The target is a SnoaL-like protein from Edaphobacter, and the sequence used may be a single domain of it. The site spans several β-strands and nearby loops, including the C-terminal tail. The binder is a nanobody, numbered sequentially along its chain rather than by an antibody scheme. All structures and outcomes are computed predictions, with no laboratory measurement behind them.

Target: MLTNLLIIPTVKAAVEALQNVDRDAWNRLFTPKAVLYDDGSPRDLKRFTQESFGRERFICIDRVANNGFYIEGDFRSDESGTFRAYFNFELNDSGRIVRLDIGKVEDVA

Starting nanobody: QVQLVESGGGLVQAGGSLRLSCAASGRLVGNYAFGWFRQAPGKERESVAAISRSGGSTHYADSVKGRFTISRDNSKNTVYLQMNSLKPEDTAVYYCAAGFTRKALLRGGAGYWGQGTQVTVSS

Initially, the nanobody's CDR1 lies along target residues Arg63 to Asn67, and CDR2 meets target Glu72 and Asp107. CDR3 covers the target's Tyr70 and Tyr86 and reaches its acidic Asp39 and Glu106. Each mutant is made from, and compared with, the best design so far, called the incumbent.

## Mutant 1: F100M and A110S

Swap in F100M and A110S, and the nanobody is predicted to bind more strongly. In CDR3, Met100 covers the same target residues as Phe100 did: Tyr70, Tyr86, Asn88 and Asp101. Ala110 had no lasting contact, whereas Ser110 rests against target Tyr37 and Gly40, hydrogen-bonds to the Gly40 backbone and uses its own backbone to bond to target Arg99.

Binder Tyr112 also gains a hydrogen bond to target Glu90, while binder Lys103 loses its salt bridge to Asp39. The serine is a plausible source of the gain, but it is not tested alone. Both replacements are carried forward.

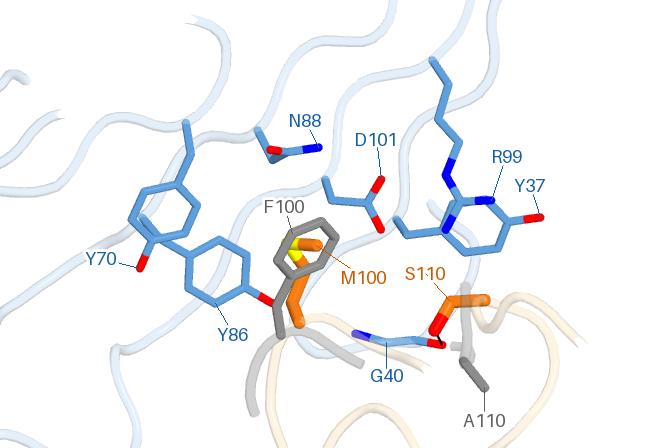
F100M and A110S near target Tyr37, Gly40, Tyr70, Tyr86 and Arg99, with old side chains in gray, new ones in orange and target residues in blue. Only one of the repeated predictions is pictured each time, with dashes for its possible hydrogen bonds; some don't hold up in repeat predictions, and the text doesn't count them.

## Mutant 2: N31V

The N31V mutant is judged against the incumbent, and its predicted binding is better. In CDR1, Asn31 lies against target Tyr70, and Val31 does the same. A small nonpolar side chain may suit the aromatic ring better than an amide, which is costly to strip of water. Val31 is retained.

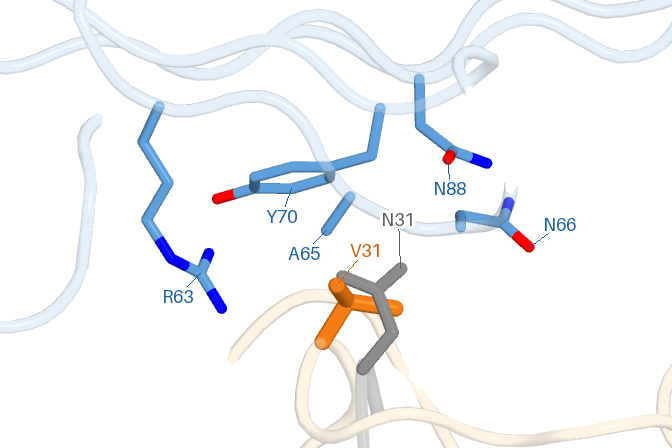
N31V with target Arg63, Ala65, Asn66, Tyr70 and Asn88.

## Mutant 3: G30L

Relative to the incumbent, G30L weakens the modelled interaction. This CDR1 position only grazes target Arg63 with either residue, so the contacts do not explain the loss. The loop may need glycine's backbone freedom, and Gly30 stays.

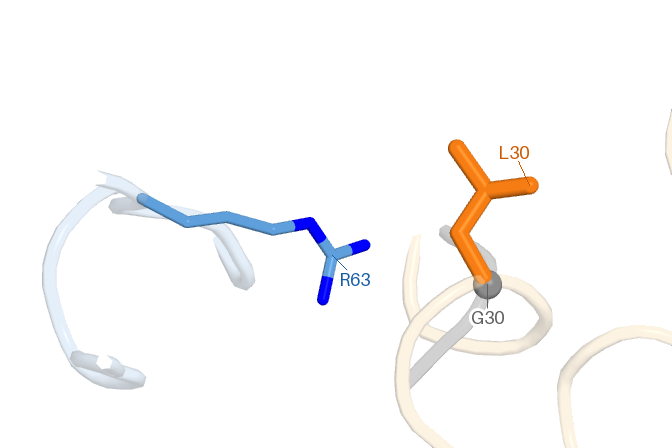
G30L beside target Arg63.

## Mutant 4: A33R and Y112D

Per the model, A33R with Y112D probably impairs recognition severely. No reliable binding mode emerges. Ala33 in CDR1 had no persistent target contact, and a long, charged arginine may not fit there. In CDR3, Y112D removes the hydrogen bond to target Glu90 and could bring like charges together. Either replacement might be responsible, and neither is kept.

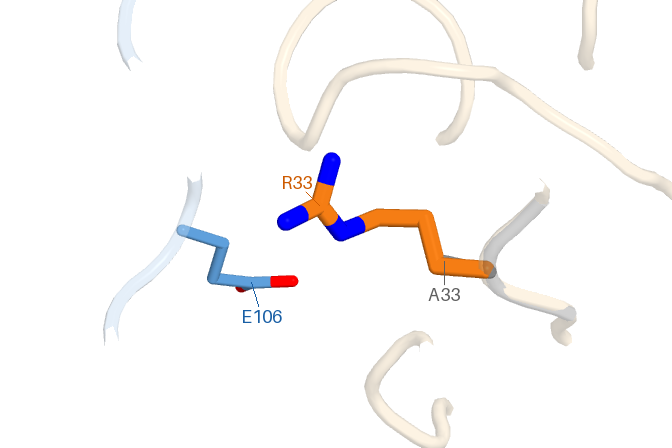
A33R near target Glu106, with the mutant laid onto the earlier design's pose.

## Mutant 5: R53M and T101D

With R53M and T101D in place, predicted binding is much weaker. The model cannot place the nanobody with confidence. Arg53 in CDR2 had a salt bridge to target Glu72 and a hydrogen bond to target Tyr70, and methionine cannot replace its charge. Thr101 in CDR3 lay against target Glu106, where aspartate would probably be repelled. The incumbent stands.

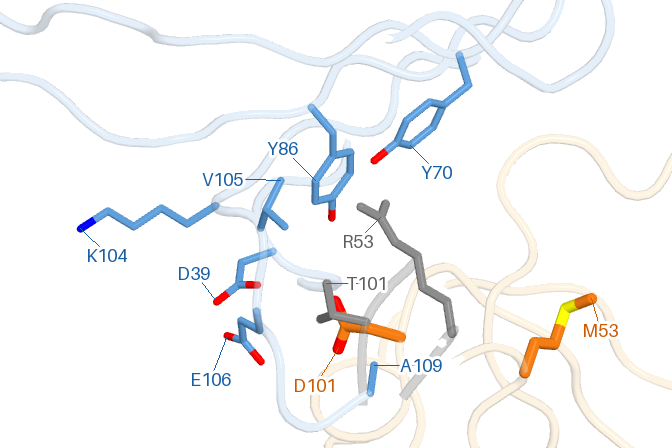
R53M and T101D with target Asp39, Tyr70, Tyr86 and Glu106.

## Mutant 6: V31A and A33V

The mutant carrying V31A and A33V is computed to bind far worse than the incumbent. Its position on the target is uncertain. Within CDR1, Ala31 offers less surface to target Tyr70 than valine did, while Val33 adds bulk where there was no stable contact. Mutant 4 also enlarges binder residue 33, which suggests limited room, although both cases involve a second replacement. The pair is discarded.

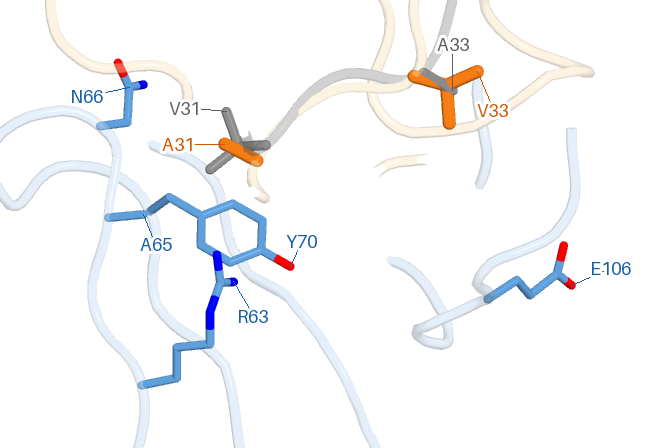
V31A and A33V with target Arg63, Ala65, Tyr70 and Glu106.

## Mutant 7: G109S and S110D

Compared with the incumbent, G109S and S110D make the predicted interaction much weaker. No dependable complex is obtained. In CDR3, Gly109 only brushed target Tyr37, but Ser110 fitted against Tyr37 and Gly40 and hydrogen-bonded to the Gly40 backbone. Aspartate lacks the hydroxyl donor and adds negative charge near an acidic loop, and losing glycine may also strain CDR3. Neither replacement is adopted.

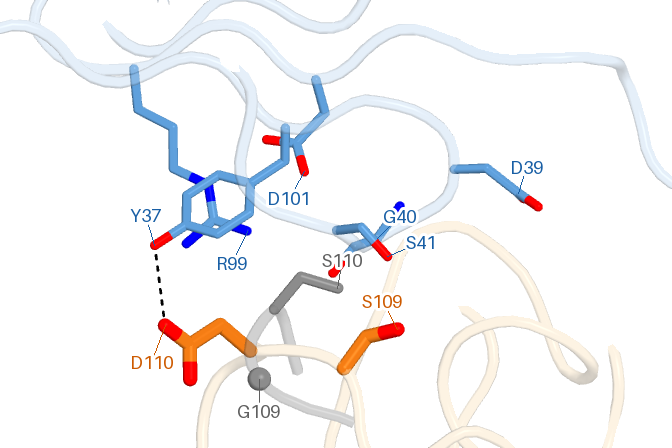
G109S and S110D with target Tyr37, Asp39, Gly40 and Arg99.

## Mutant 8: T101D and R107F

According to the model, T101D with R107F probably does major harm to recognition. The binder's new Asp101 gives up threonine's contact with target Glu106 and sits near target Asp39, a like charge. Also in CDR3, Arg107 had hydrogen-bonded to the Asp39 backbone, whereas Phe107 finds no regular partner.

Binder Arg102 and Lys103 lose their bonds to Glu106 as well, and added CDR2 contacts with the target's tail do not compensate. Making CDR3 more negative appears to suit this acidic surface poorly. The incumbent is unchanged.

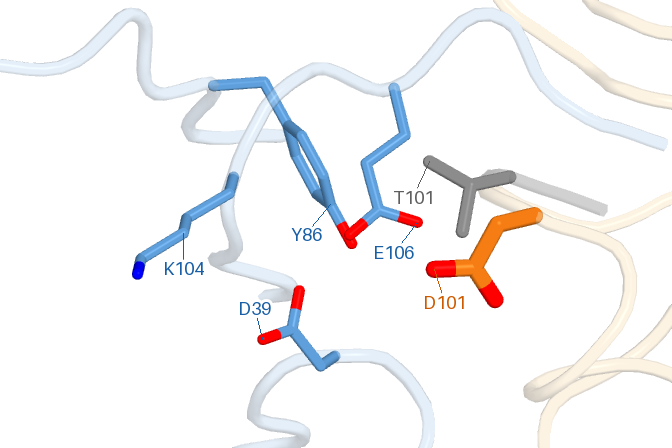
T101D with target Asp39, Tyr86, Lys104 and Glu106.

## Mutant 9: M100F and R102G

Introduce M100F and R102G, and the nanobody is expected to bind more strongly. The restored Phe100 covers the same target patch as methionine. Gly102 gives up arginine's salt bridge and backbone hydrogen bond to target Glu106, and only skims target Val108 and Ala109.

Meanwhile, Ser52 in CDR2 gains packing against target Asp107, Val108 and Ala109. Removing the long CDR3 side chain may let this tail settle against CDR2, though the two replacements are not separated. Both enter the incumbent.

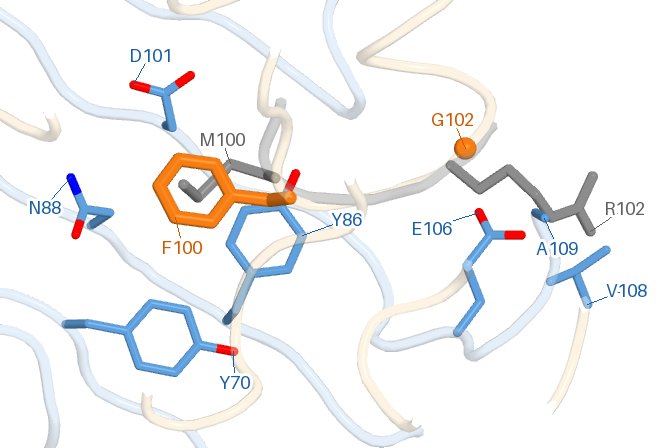
M100F and R102G with target Tyr70, Tyr86, Glu106, Val108 and Ala109.

## Mutant 10: V31M and A104S

Assessed against the incumbent, the mutant with V31M and A104S has far worse predicted binding. Met31 keeps the CDR1 contact with target Tyr70 and extends to Arg63 and Ala65. Ser104 in CDR3, like alanine, scarcely meets target Asp39 and Gly40, and binder Lys103 gains a salt bridge to Glu106. These added contacts do not explain the decline, though methionine may crowd a space that fits valine. The mutant is dropped.

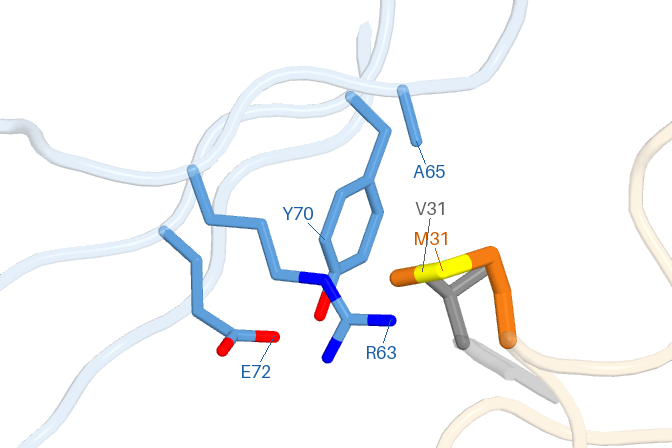
V31M with target Arg63, Ala65, Tyr70 and Glu72.

## Mutant 11: A50Y

Relative to the incumbent, A50Y makes the computed interaction weaker. Ala50 in CDR2 lightly touches target Ala109, while Tyr50 makes no lasting contact. Binder Ser52 loses its packing with target Asp107 and Ala109, and binder Arg53 loses its backbone bond to Asp107. Despite new backbone bonds from CDR1 and CDR3, the bulky ring seems to unsettle the hold on the tail. Ala50 remains.

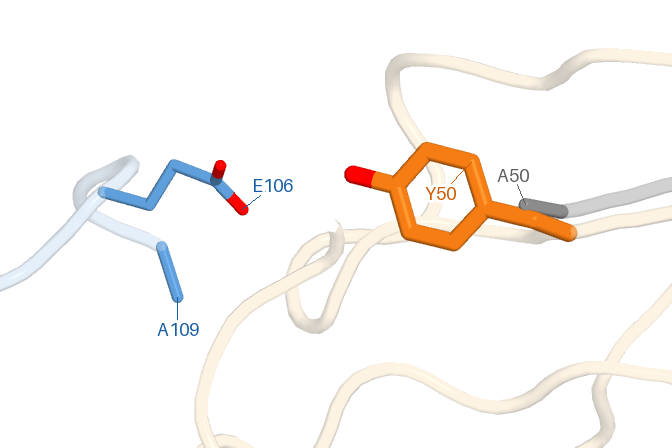
A50Y with target Glu106 and Ala109.

## Mutant 12: S54Y and S57Y

Per the model, S54Y with S57Y probably leaves recognition about the same. In CDR2, Tyr54 loses serine's side-chain bond to target Asp107 but keeps the backbone bond, lies along the tail and hydrogen-bonds to target Arg63. Tyr57 trades serine's contacts with target Val108 and Ala109 for packing against Glu106. Gains and losses appear to cancel, and the incumbent keeps its serines.

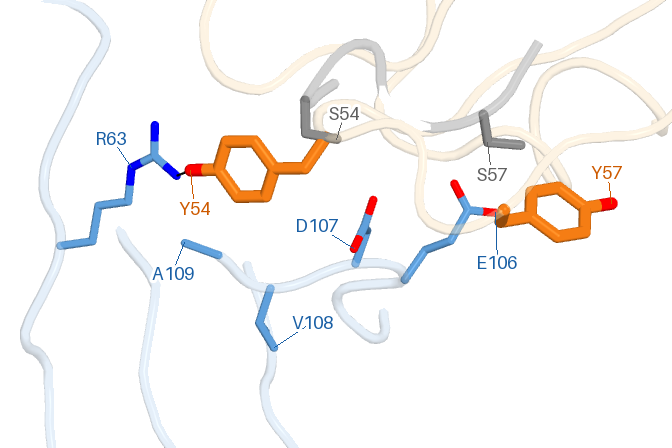
S54Y and S57Y with target Arg63 and tail residues Glu106 to Ala109.

## Mutant 13: A50I and S57I

Swap in A50I and S57I, and predicted binding weakens. Ile50 lacks alanine's slight contact with target Ala109. Ile57 rests on target Asp107, giving up serine's packing with Val108 and its hydrogen bond to the Ala109 backbone. Neighbouring Ser52 and Arg53 in CDR2 also lose tail contacts, as in mutant 11, so bulk at position 50 may again contribute. Neither replacement is retained.

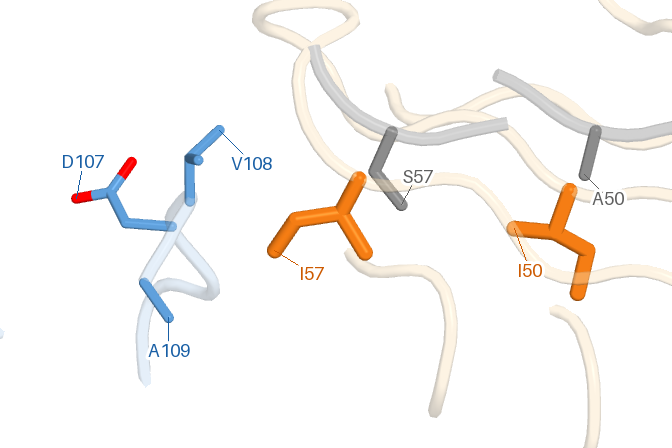
A50I and S57I with target Asp107, Val108 and Ala109.

## Mutant 14: I51Y and T58M

The mutant combining I51Y and T58M is predicted to bind far worse than the incumbent. Both CDR2 positions have only marginal contact with target Ala109 before and after, but binder Ser57 loses its hold on Val108 and Ala109. The effect may be indirect, since larger side chains could distort CDR2. The incumbent stands.

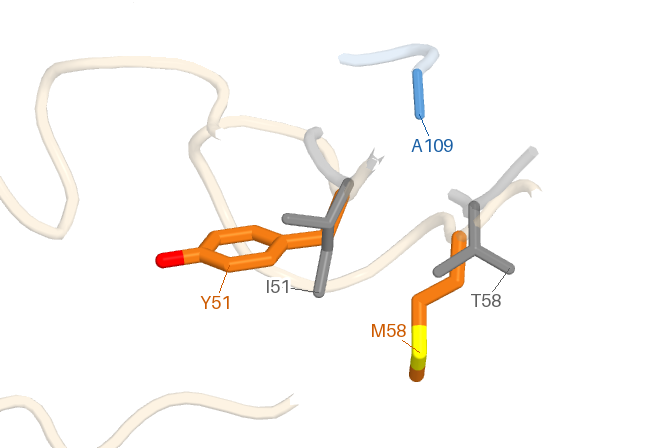
I51Y and T58M near target Ala109.

## Mutant 15: R53Y and R107S

Against the incumbent, R53Y and R107S greatly weaken the modelled interaction. Although close to the like-charged target Arg63, binder Arg53 formed a salt bridge with Glu72 and hydrogen bonds with Tyr70 and Asp107. Tyr53 merely skims target Glu106 and Asp107.

In CDR3, Arg107 engaged target Asp39, Gly40 and Ser41 through a salt bridge, hydrogen bonds and packing, whereas Ser107 only bonds to the Gly40 backbone. Losing positive charge beside two target carboxylates is a likely cause, and both arginines stay.

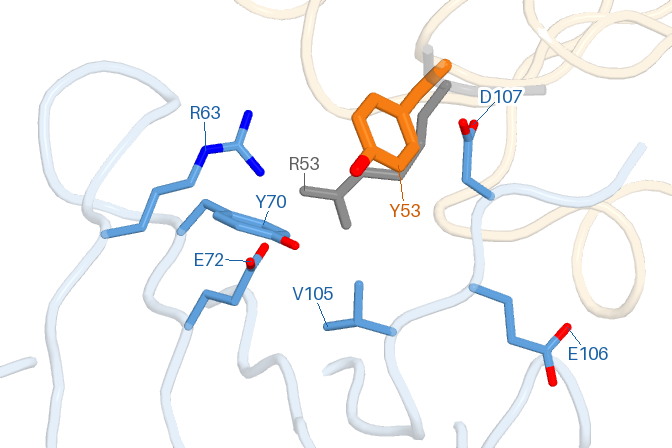
R53Y with target Arg63, Tyr70, Glu72, Glu106 and Asp107.

## Mutant 16: R27G and L28S

The model indicates that R27G with L28S probably enhances recognition greatly. In the incumbent, neither Arg27 nor Leu28 holds a steady target contact. Gly27 only grazes target Asn66, but Ser28 nestles against it, with hydrogen bonds involving the side chains and backbones of both residues.

Binder Tyr32 also gains a bond to Asn66, and binder Thr101 now packs against target Tyr86. Smaller residues may let CDR1 approach this polar loop, although their individual effects are unresolved. Both replacements are kept.

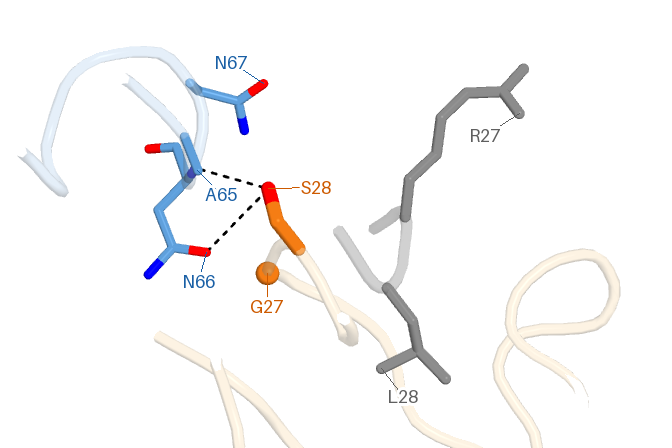
R27G and L28S with target Ala65, Asn66 and Asn67.

## Final design

Mutant 16 is the best design overall, with a confidently modelled interface and far better predicted binding than the start. It carries R27G, L28S, N31V, R102G and A110S, with position 100 back at phenylalanine.

Final nanobody: QVQLVESGGGLVQAGGSLRLSCAASGGSVGVYAFGWFRQAPGKERESVAAISRSGGSTHYADSVKGRFTISRDNSKNTVYLQMNSLKPEDTAVYYCAAGFTGKALLRGGSGYWGQGTQVTVSS

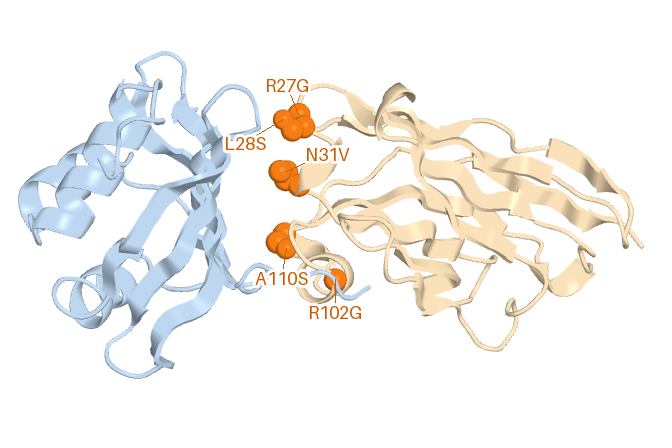
The whole final complex, with the target in pale blue, the binder in pale orange and side chains that differ from the start as orange spheres.

## What the target wants

In CDR1, the predictions favor glycine at 27 with serine at 28, where Ser28 and Tyr32 hydrogen-bond to target Asn66, and a compact hydrophobic valine at 31 against target Tyr70. In CDR2, they favor a positive Arg53 beside target Glu72, with Ser52, Ser54 and Ser57 holding the tail, although tyrosines at 54 and 57 together are tolerated.

In CDR3, they favor a large hydrophobic residue at 100 over target Tyr70 and Tyr86, neutral threonine at 101, and glycine at 102 in combination with Phe100. A positive Arg107 and a small hydroxyl-bearing Ser110 grip the target's Asp39 to Ser41 loop, while Tyr112 bonds to target Glu90.

The predictions disfavor aspartate at binder positions 101, 110 and 112, loss of Arg53 or Arg107, and added bulk at 30, 33, 50, 51 or 58. Of these, only the penalties at 30 and 50 are seen with single replacements, so the rest are inferred from pairs.